# Edits to an antibody Fv against a bacterial type 11 methyltransferase

The binder covers a surface of a bacterial type 11 methyltransferase where a loop rich in histidines and acidic residues meets helices bearing aromatic and charged side chains.

Target sequence: MYSAKDFYNQFWNNSEDGHFHDFHFKWPLVQDLVKGTKKINVLDYGCGDGSYIEGILKVNPKIKPYGIDISKIAINRAHKNIPNGTFFVQGDDKKIPLKNKSIDLVLAMDVIEHVFYADRVINEFGRIIKPGGTLFLSTPYHGLIKNLLISLRYFDQVFDPTKAHIRFFTKKTLYKLLNNAGFNVIKSGYYGRFYPIPRAMYVVCEKVK

Starting design: VH: QVQLQESGPGLVKPSETLSLTCTVSGFSIIKNYYHWVRQAPGKGLEWLGVISYDGQTQYNTPFTSRLTISVDTSKNQFSLKLSSVTAADTAVYYCAREGGFSIKHWGQGTLVTVSS VL: EIVLTQSPDFQSVTPKEKVTITCRASQSIYGFLHWYQQKPDQSPKLLIKHAFKLLSGIPSRFSGSGSGTDFTLTINSLEAEDAATYYCQQMDKWPFTFGQGTKLEIK

Here is the predicted structure of the unmutated complex.
Amino acid sequence: MYSAKDFYNQFWNNSEDGHFHDFHFKWPLVQDLVKGTKKINVLDYGCGDGSYIEGILKVNPKIKPYGIDISKIAINRAHKNIPNGTFFVQGDDKKIPLKNKSIDLVLAMDVIEHVFYADRVINEFGRIIKPGGTLFLSTPYHGLIKNLLISLRYFDQVFDPTKAHIRFFTKKTLYKLLNNAGFNVIKSGYYGRFYPIPRAMYVVCEKVK
Amino acid sequence: QVQLQESGPGLVKPSETLSLTCTVSGFSIIKNYYHWVRQAPGKGLEWLGVISYDGQTQYNTPFTSRLTISVDTSKNQFSLKLSSVTAADTAVYYCAREGGFSIKHWGQGTLVTVSS
Amino acid sequence: EIVLTQSPDFQSVTPKEKVTITCRASQSIYGFLHWYQQKPDQSPKLLIKHAFKLLSGIPSRFSGSGSGTDFTLTINSLEAEDAATYYCQQMDKWPFTFGQGTKLEIK
Repeated sequence: MYSAKDFYNQFWNNSEDGHFHDFHFKWPLVQDLVKGTKKINVLDYGCGDGSYIEGILKVNPKIKPYGIDISKIAINRAHKNIPNGTFFVQGDDKKIPLKNKSIDLVLAMDVIEHVFYADRVINEFGRIIKPGGTLFLSTPYHGLIKNLLISLRYFDQVFDPTKAHIRFFTKKTLYKLLNNAGFNVIKSGYYGRFYPIPRAMYVVCEKVK
Repeated sequence: QVQLQESGPGLVKPSETLSLTCTVSGFSIIKNYYHWVRQAPGKGLEWLGVISYDGQTQYNTPFTSRLTISVDTSKNQFSLKLSSVTAADTAVYYCAREGGFSIKHWGQGTLVTVSS
Repeated sequence: EIVLTQSPDFQSVTPKEKVTITCRASQSIYGFLHWYQQKPDQSPKLLIKHAFKLLSGIPSRFSGSGSGTDFTLTINSLEAEDAATYYCQQMDKWPFTFGQGTKLEIK
């Protein structure tokens, strides 16, 4: 039986450094969230080797970072890169090991499409984020026109069963999931290509309750 | 063990298109960023642009109208096309791969001369 | 666009001396600065990433420091093999840019 843990461990064994492929396109968005902020308790859910955390600390050294990833290999690299960081090896089947209302900002970048229990994970973000705190989430974009093009030309590439993507989000379905967990989307956008065929979407959410 | 090798014509006539290919070995081209950098004889390094494995690009400002970077994941290659070249485009052209979000792996470079 | 200005442009140096090269950015790049060495007729070689992180296989006489706008590459006891041109580079914001280079020669 091939687990998600085994898949991501093999991925990180074959990579020199964190190479999640949208870094340069997402980094300006993340930088804007953390520069000058007083929201210092930051969790990177699906942190990999800690590349975003490392960059965040260069922008705002007051930040107290937390990282979670299912891959022990990735977390071992994150500890090397950030010796004073707090990291946990954990999948989506367990509660996040953080107290209720303890986190100011959660980053969940290109993770939710890989987790088995998306609603459970989003509800955990709701539990740990302080009132008025922020969730930043990104995931591949799916919509009518783009998915028609996928069906005509790229079907086997995108829907390859050997890849880690196990679900697809539209903007509407993502907003419903977030709203059900007590989040209000205050900013959204796209990156990669152009609407209506952007590669990915992102949301900035505020915890309402 | 990542290795990059530039290939293409070493001589290009003015006003034509400079075309280079970089072949990546040791790892699959997927899941990374790939850069083109050039260096005119006796001059410094000039960043031209970058491509992600899935085709997203960024180009240095002077080149946005003339430069095309593309990727072919099935051949483990990425390519550069620079149109409407002049003698000012004579340079050593390097292809490169990121590591740790810095440009870590460099090809040998290939001299391209623009001359009649 | 972020301009990186290196100083000096050129330096002739006696072996065993300490060498300092500076790189100043036109705006804050935090710690997203990298140092490269290029020997004659060779490709650039990454020495230091993120201002201070020395790459594996690079001699410990090389070190980097700085953040924000002012960065320094130091060679604590120059060896003859260190004769090269040194470039700083930022990867904080598009477009990525290089400094103009600092050429070191041995007296």

Every verdict on binding is a prediction from a modeled interface; neither structures nor outcomes are measured. Numbering is sequential along each chain rather than by an antibody scheme. Each variant is made from, and compared with, the running best, initially the starting design.

## Heavy-chain Q56D and E98Q, light-chain W94F

Problem: How do these edits change predicted binding?

Solution: They erode it severely. Beforehand, heavy-chain Q56 touches target F25, G192 and R199, heavy-chain E98 hydrogen-bonds to target H24, and light-chain W94 covers target H24 and F25. The variant cannot be placed reliably, so contacts cannot assign blame.

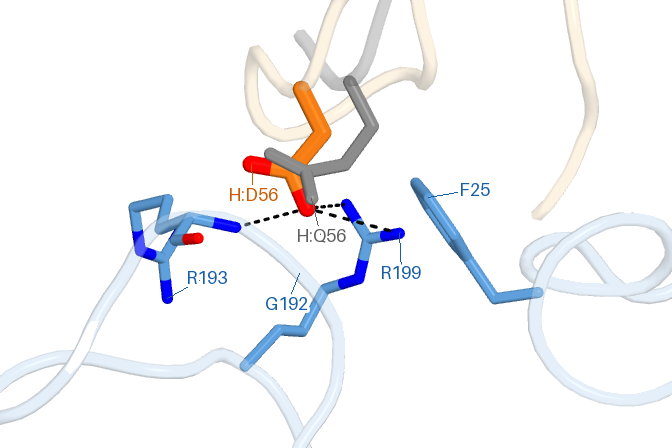
Heavy-chain Q56D near target F25 and R199, with the old side chain gray, the new orange and target residues blue. Each close-up shows one of several predicted models, with close polar atoms joined by dashes; the text follows the consensus of the predictions, so the two can differ.

## Heavy-chain D54W, light-chain G31E

Problem: Does this variant lose predicted affinity?

Solution: Yes, a great deal. Heavy-chain D54 starts with a salt bridge to target R199, while light-chain G31 grazes target K58. Removing the bridge may matter, but there is no dependable model of the resulting complex.

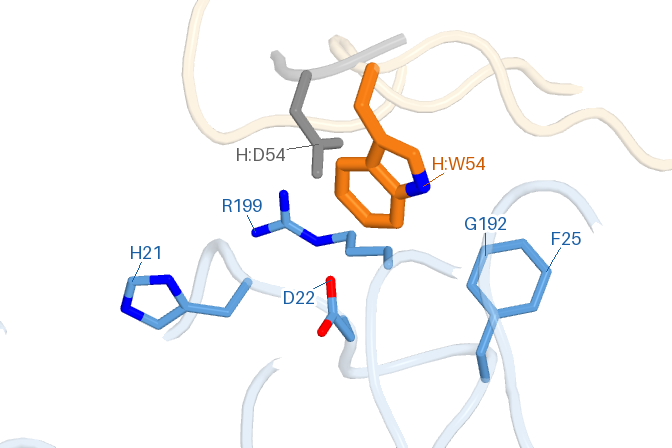
Heavy-chain D54W near target H21, D22 and R199.

## Heavy-chain N32R, light-chain W94F

Problem: Is the effect on modeled affinity enhancing, neutral or detrimental?

Solution: Enhancing, and both edits carry forward. In CDR-H1, arginine adds a hydrogen bond to target H19, which asparagine only touches, and the heavy-chain K31 backbone also bonds to that histidine. Light-chain F94 keeps the tryptophan's contacts with target H24 and F25. The new bonds may explain the gain, though neither edit is tested alone.

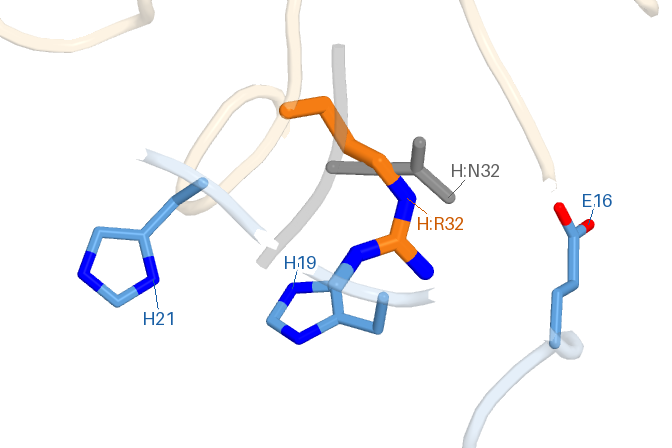
Heavy-chain N32R near target E16, H19 and H21.

## Heavy-chain Y53K, light-chain K93Q

Problem: Can this pair be regarded as beneficial for predicted binding?

Solution: No, it is strongly detrimental. In the running best, heavy-chain Y53 rests against target H21 and light-chain K93 hydrogen-bonds to target Q31. The variant's placement is too uncertain to explain the loss.

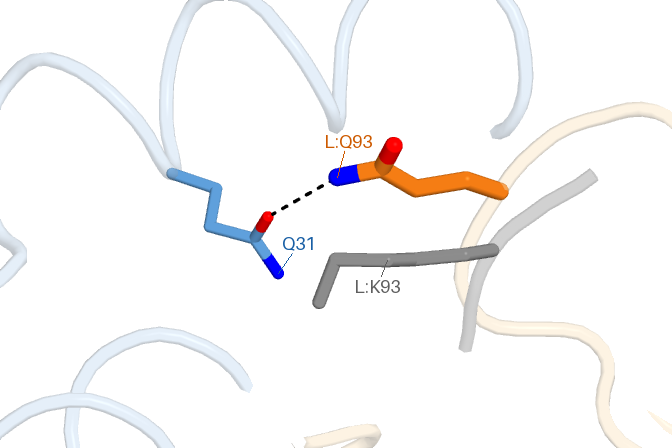
Light-chain K93Q near target Q31.

## Heavy-chain Q56D, light-chain F52D

Problem: Explain briefly how these edits change predicted binding.

Solution: They boost it greatly, and both are kept. Heavy-chain D56 gives up target Y191 and G192, stays against F25 and forms a salt bridge with R199. Light-chain D52 pairs with target K58, whereas phenylalanine has no steady partner. Matching acids to these two basic residues plausibly drives the gain, in unknown shares.

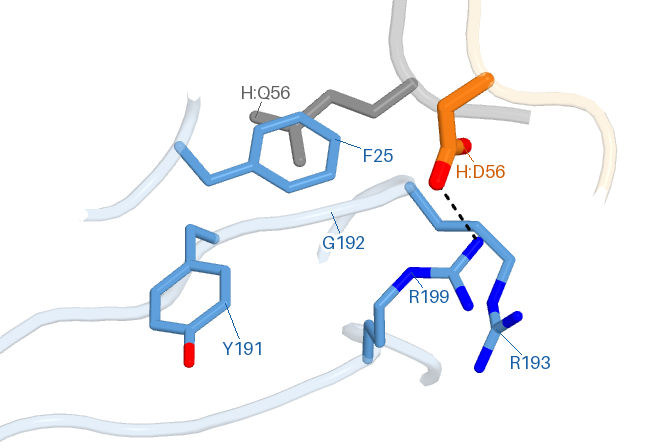
Heavy-chain Q56D near target F25, G192 and R199.

## Heavy-chain Y53T

Problem: Does the Y53T variant lose predicted affinity?

Solution: No, it gains affinity in the model and becomes the running best. Threonine in CDR-H2 keeps little of tyrosine's contact with target H21, but heavy-chain K31 now presses against that histidine and heavy-chain D54 hydrogen-bonds to it. A short side chain may give its neighbors room.

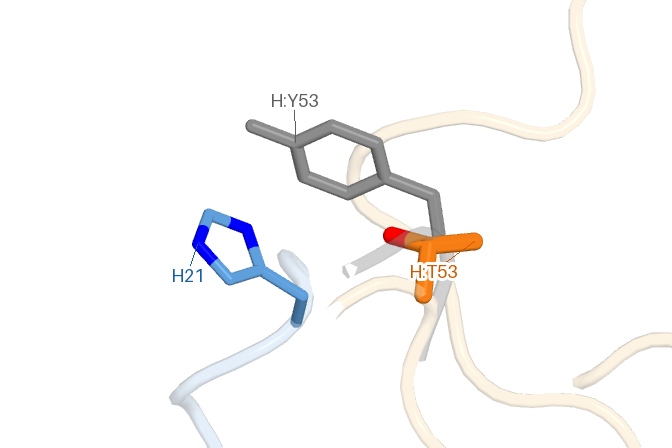
Heavy-chain Y53T near target H21.

## Light-chain K53H and D92A

Problem: Classify the effect on modeled affinity: enhancing, neutral or detrimental?

Solution: Strongly detrimental. Light-chain position 53 loses its salt bridge to target E54, and position 92 its hydrogen bond to target Q31. Histidine is mostly uncharged and alanine's side chain cannot hydrogen-bond, so either loss could contribute.

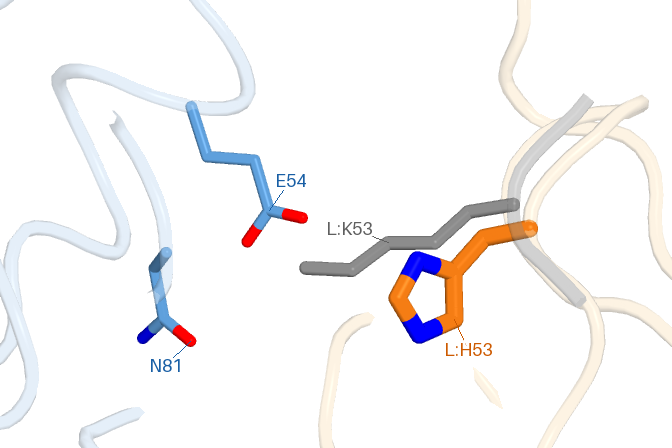
Light-chain K53H near target E54 and N81.

## Heavy-chain R32G and Y33D

Problem: Are these edits expected to benefit engagement of the target?

Solution: No, they are predicted to be detrimental. Glycine forfeits arginine's bonds to target D17 and H19. Heavy-chain Y33 lies along target F20 through H24, bonding to their backbone, while aspartate keeps only the bond to F23. CDR-H1 probably loses much of its hold on this loop.

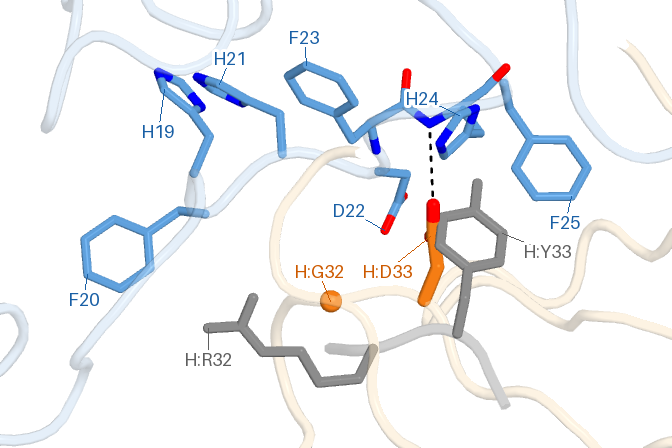
Heavy-chain R32G and Y33D beside target H19 through F25.

## Light-chain M91S

Problem: How does M91S change predicted binding?

Solution: It leaves it about as is, and the edit is not kept. Neither side chain at this CDR-L3 position contacts the target steadily. Heavy-chain contacts around target E16, D17 and H19 rearrange without evident net effect.

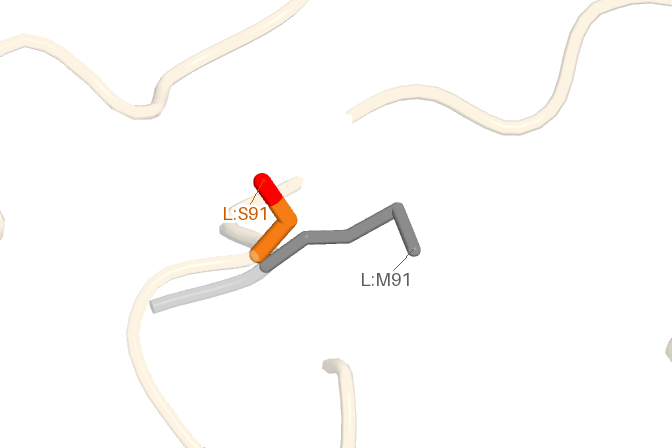
Light-chain M91S, with no target residue close enough to draw.

## Heavy-chain F101Y

Problem: Does the F101Y variant lose predicted affinity?

Solution: Yes, it does. In CDR-H3, phenylalanine touches target H19, F23, W27 and G55. Tyrosine gains hydrogen bonds to target S51 and the F20 backbone, but of the old partners retains only F23. Heavy-chain R32 also loses its bridge to target D17. Accommodating the hydroxyl may displace the ring at a net cost.

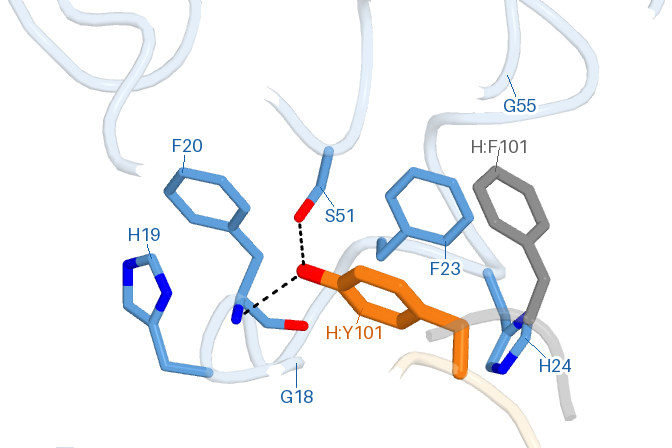
Heavy-chain F101Y near target H19, F20, F23 and S51.

## Heavy-chain D54E and F101H, light-chain H50I

Problem: Is the effect on modeled affinity enhancing, neutral or detrimental?

Solution: Enhancing, and all three carry forward. Heavy-chain H101 leaves target W27 and G55, but keeps H19 and F23 and bonds to the S51 backbone. Heavy-chain E54 retains the bridge to target R199 while losing a hydrogen bond to H21. Light-chain I50 meets target E54 and K58 as histidine does. A compact polar ring may suit heavy-chain position 101, but its contribution is not isolated.

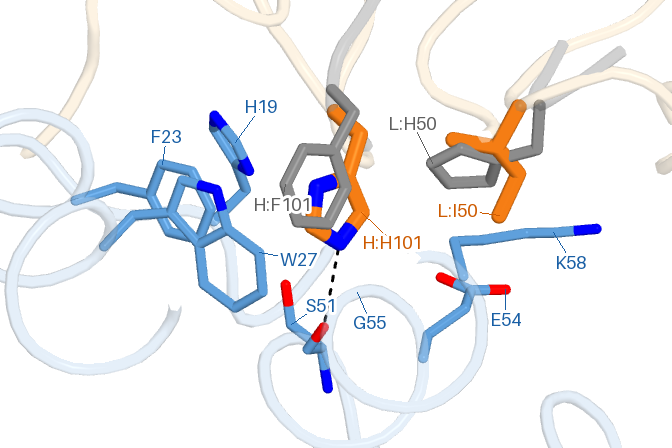
Heavy-chain F101H and light-chain H50I near target H19, F23, S51, E54 and K58.

## Heavy-chain K31S and Y33K, light-chain F94L

Problem: Can these edits be regarded as beneficial for predicted binding?

Solution: No, they are detrimental. Serine keeps only the backbone bond to target H21. Heavy-chain K33 reaches target H21 and H24 but lacks tyrosine's bonds to the backbone. Light-chain positions 94 and 96 both lose target H24. Flexible chains may fit here less well than aromatic rings.

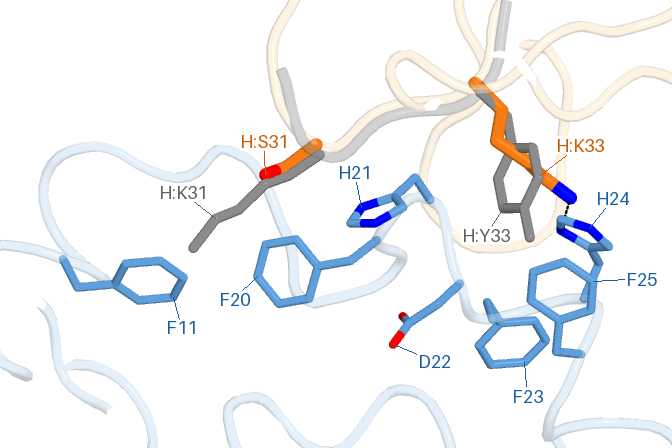
Heavy-chain K31S and Y33K beside target F20 through F25.

## Heavy-chain R97K and H101L, light-chain I50R

Problem: Explain briefly how these edits change predicted binding.

Solution: They erode it. Heavy-chain K97 loses arginine's bridge to target E16 despite keeping the charge, and heavy-chain L101 touches only target F23. Light-chain R50 gains a bridge to target E54 but leaves K58. The losses appear to outweigh the new pairing.

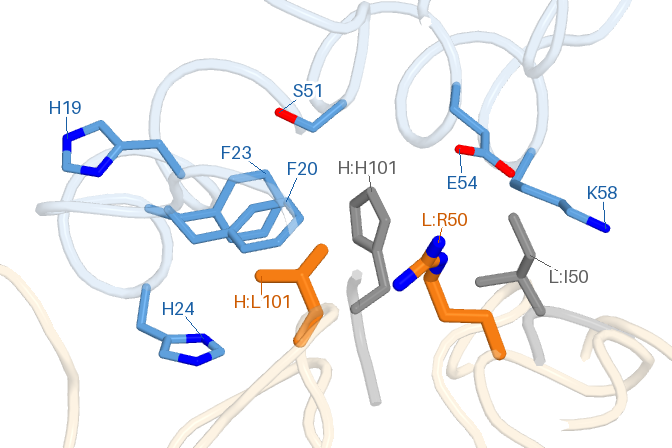
Heavy-chain H101L and light-chain I50R near target F23, E54 and K58.

## Heavy-chain K31T and Y33V

Problem: Does this variant lose predicted affinity?

Solution: Yes, it does. Threonine touches target F11 and H21, and its backbone bond moves from H21 to H19. Valine reaches only target H21, and heavy-chain E54 loses its bridge to target R199. Losing tyrosine's broad coverage is again a plausible cause.

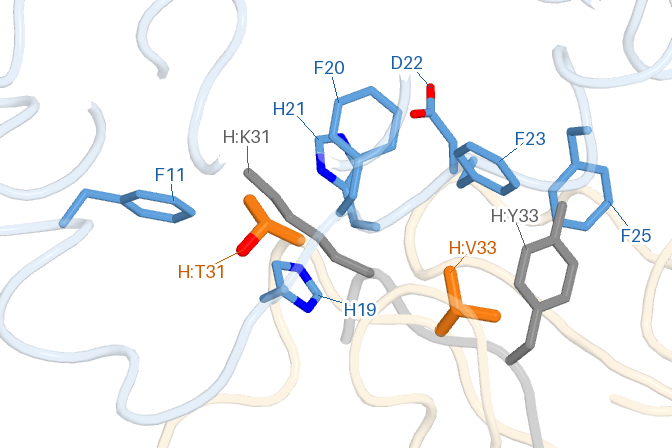
Heavy-chain K31T and Y33V near target F11, H19 and H21.

## Heavy-chain G99R, light-chain I50A and F96S

Problem: Classify the effect on modeled affinity: enhancing, neutral or detrimental?

Solution: Detrimental. Heavy-chain R99 forms salt bridges with target E16 and D17, where glycine makes scant contact. However, light-chain A50 keeps only its backbone bond to target K58, and light-chain S96 loses target H24. The new charge pairs apparently cannot offset the lost packing.

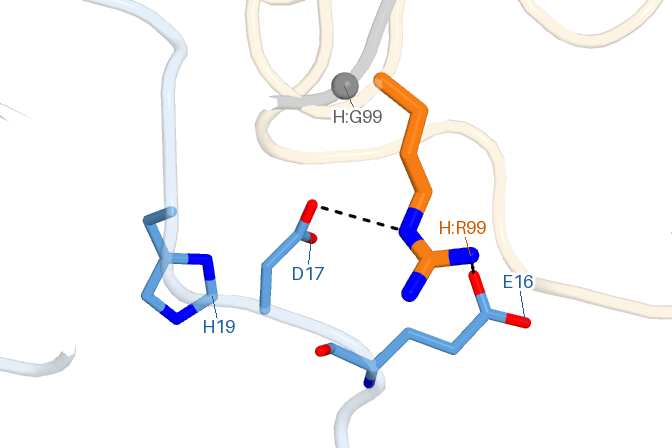
Heavy-chain G99R near target E16, D17 and H19.

## Heavy-chain E98L and K104R

Problem: Are these edits expected to benefit engagement of the target?

Solution: No, they are predicted to be detrimental. Leucine still touches target H19 but cannot make glutamate's hydrogen bonds to H19 and H24. Arginine preserves lysine's bridge to target E16, making E98L the likelier cause.

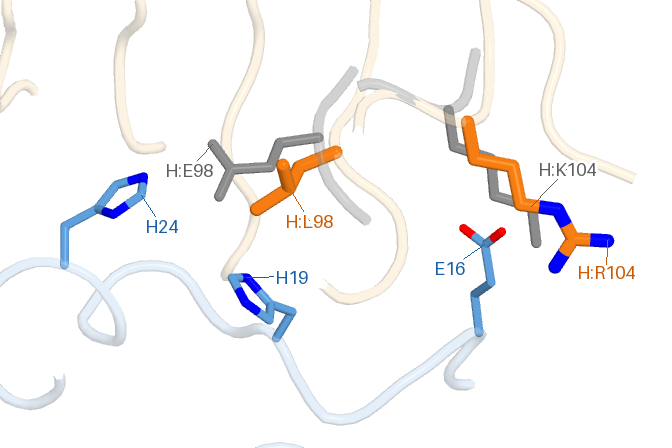
Heavy-chain E98L and K104R near target E16, H19 and H24.

## Heavy-chain E98I, light-chain Y30M and D92P

Problem: How do these edits change predicted binding?

Solution: They erode it severely. Isoleucine loses the hydrogen bonds to target H19 and H24. Proline trades a hydrogen bond to target Q31 for contact with F23 and W27, while methionine keeps target V59 and adds Q31. The added packing seems a poor substitute for the polar bonds.

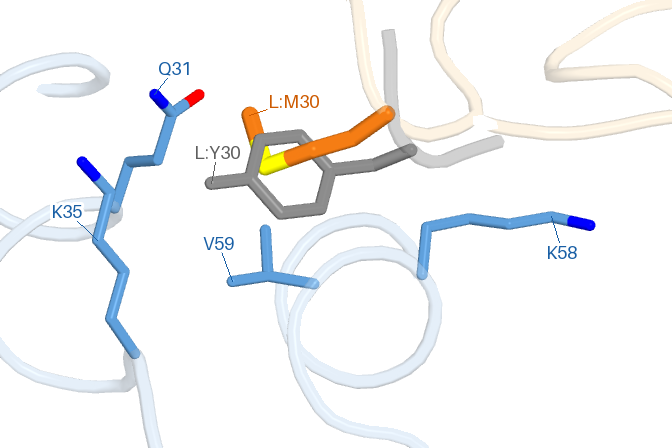
Light-chain Y30M near target Q31 and V59.

## What the predictions favor at this target

The overall best design is predicted to bind far better than the start. It carries heavy-chain N32R, Y53T, D54E, Q56D and F101H, with light-chain H50I, F52D and W94F.

Final design: VH: QVQLQESGPGLVKPSETLSLTCTVSGFSIIKRYYHWVRQAPGKGLEWLGVISTEGDTQYNTPFTSRLTISVDTSKNQFSLKLSSVTAADTAVYYCAREGGHSIKHWGQGTLVTVSS VL: EIVLTQSPDFQSVTPKEKVTITCRASQSIYGFLHWYQQKPDQSPKLLIKIADKLLSGIPSRFSGSGSGTDFTLTINSLEAEDAATYYCQQMDKFPFTFGQGTKLEIK

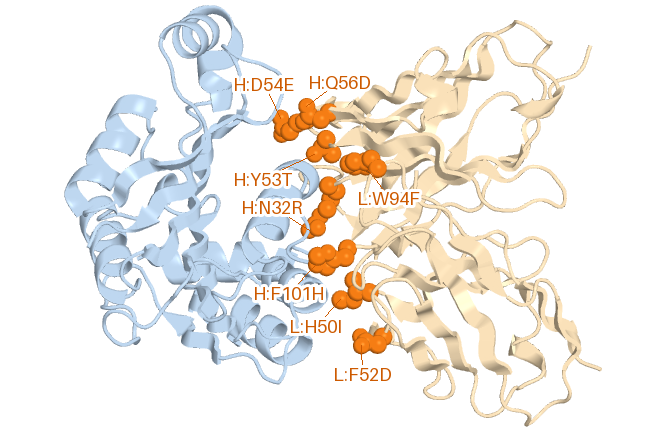
The final complex, with the target pale blue, the binder pale orange and side chains that differ from the start as orange spheres.

Along the target's histidine-rich stretch, the predictions favor heavy-chain arginine at 32, tyrosine at 33 and glutamate at 98 for hydrogen bonding, with a small residue at 53 and a compact ring at 101. Aromatic light-chain residues at 94 and 96 cover target H24.

Around this core, they favor complementary partners: heavy-chain acids at 54 and 56 for target R199, heavy-chain R97 for target E16, and light-chain D52, K53 and D92 for target K58, E54 and Q31, respectively.

They disfavor tyrosine at heavy-chain 101, stripping aromatic rings from around target H24, and trading established polar bonds for nonpolar contact. Most of these preferences are inferred from combined edits; only heavy-chain Y53T and F101Y and light-chain M91S are tested alone.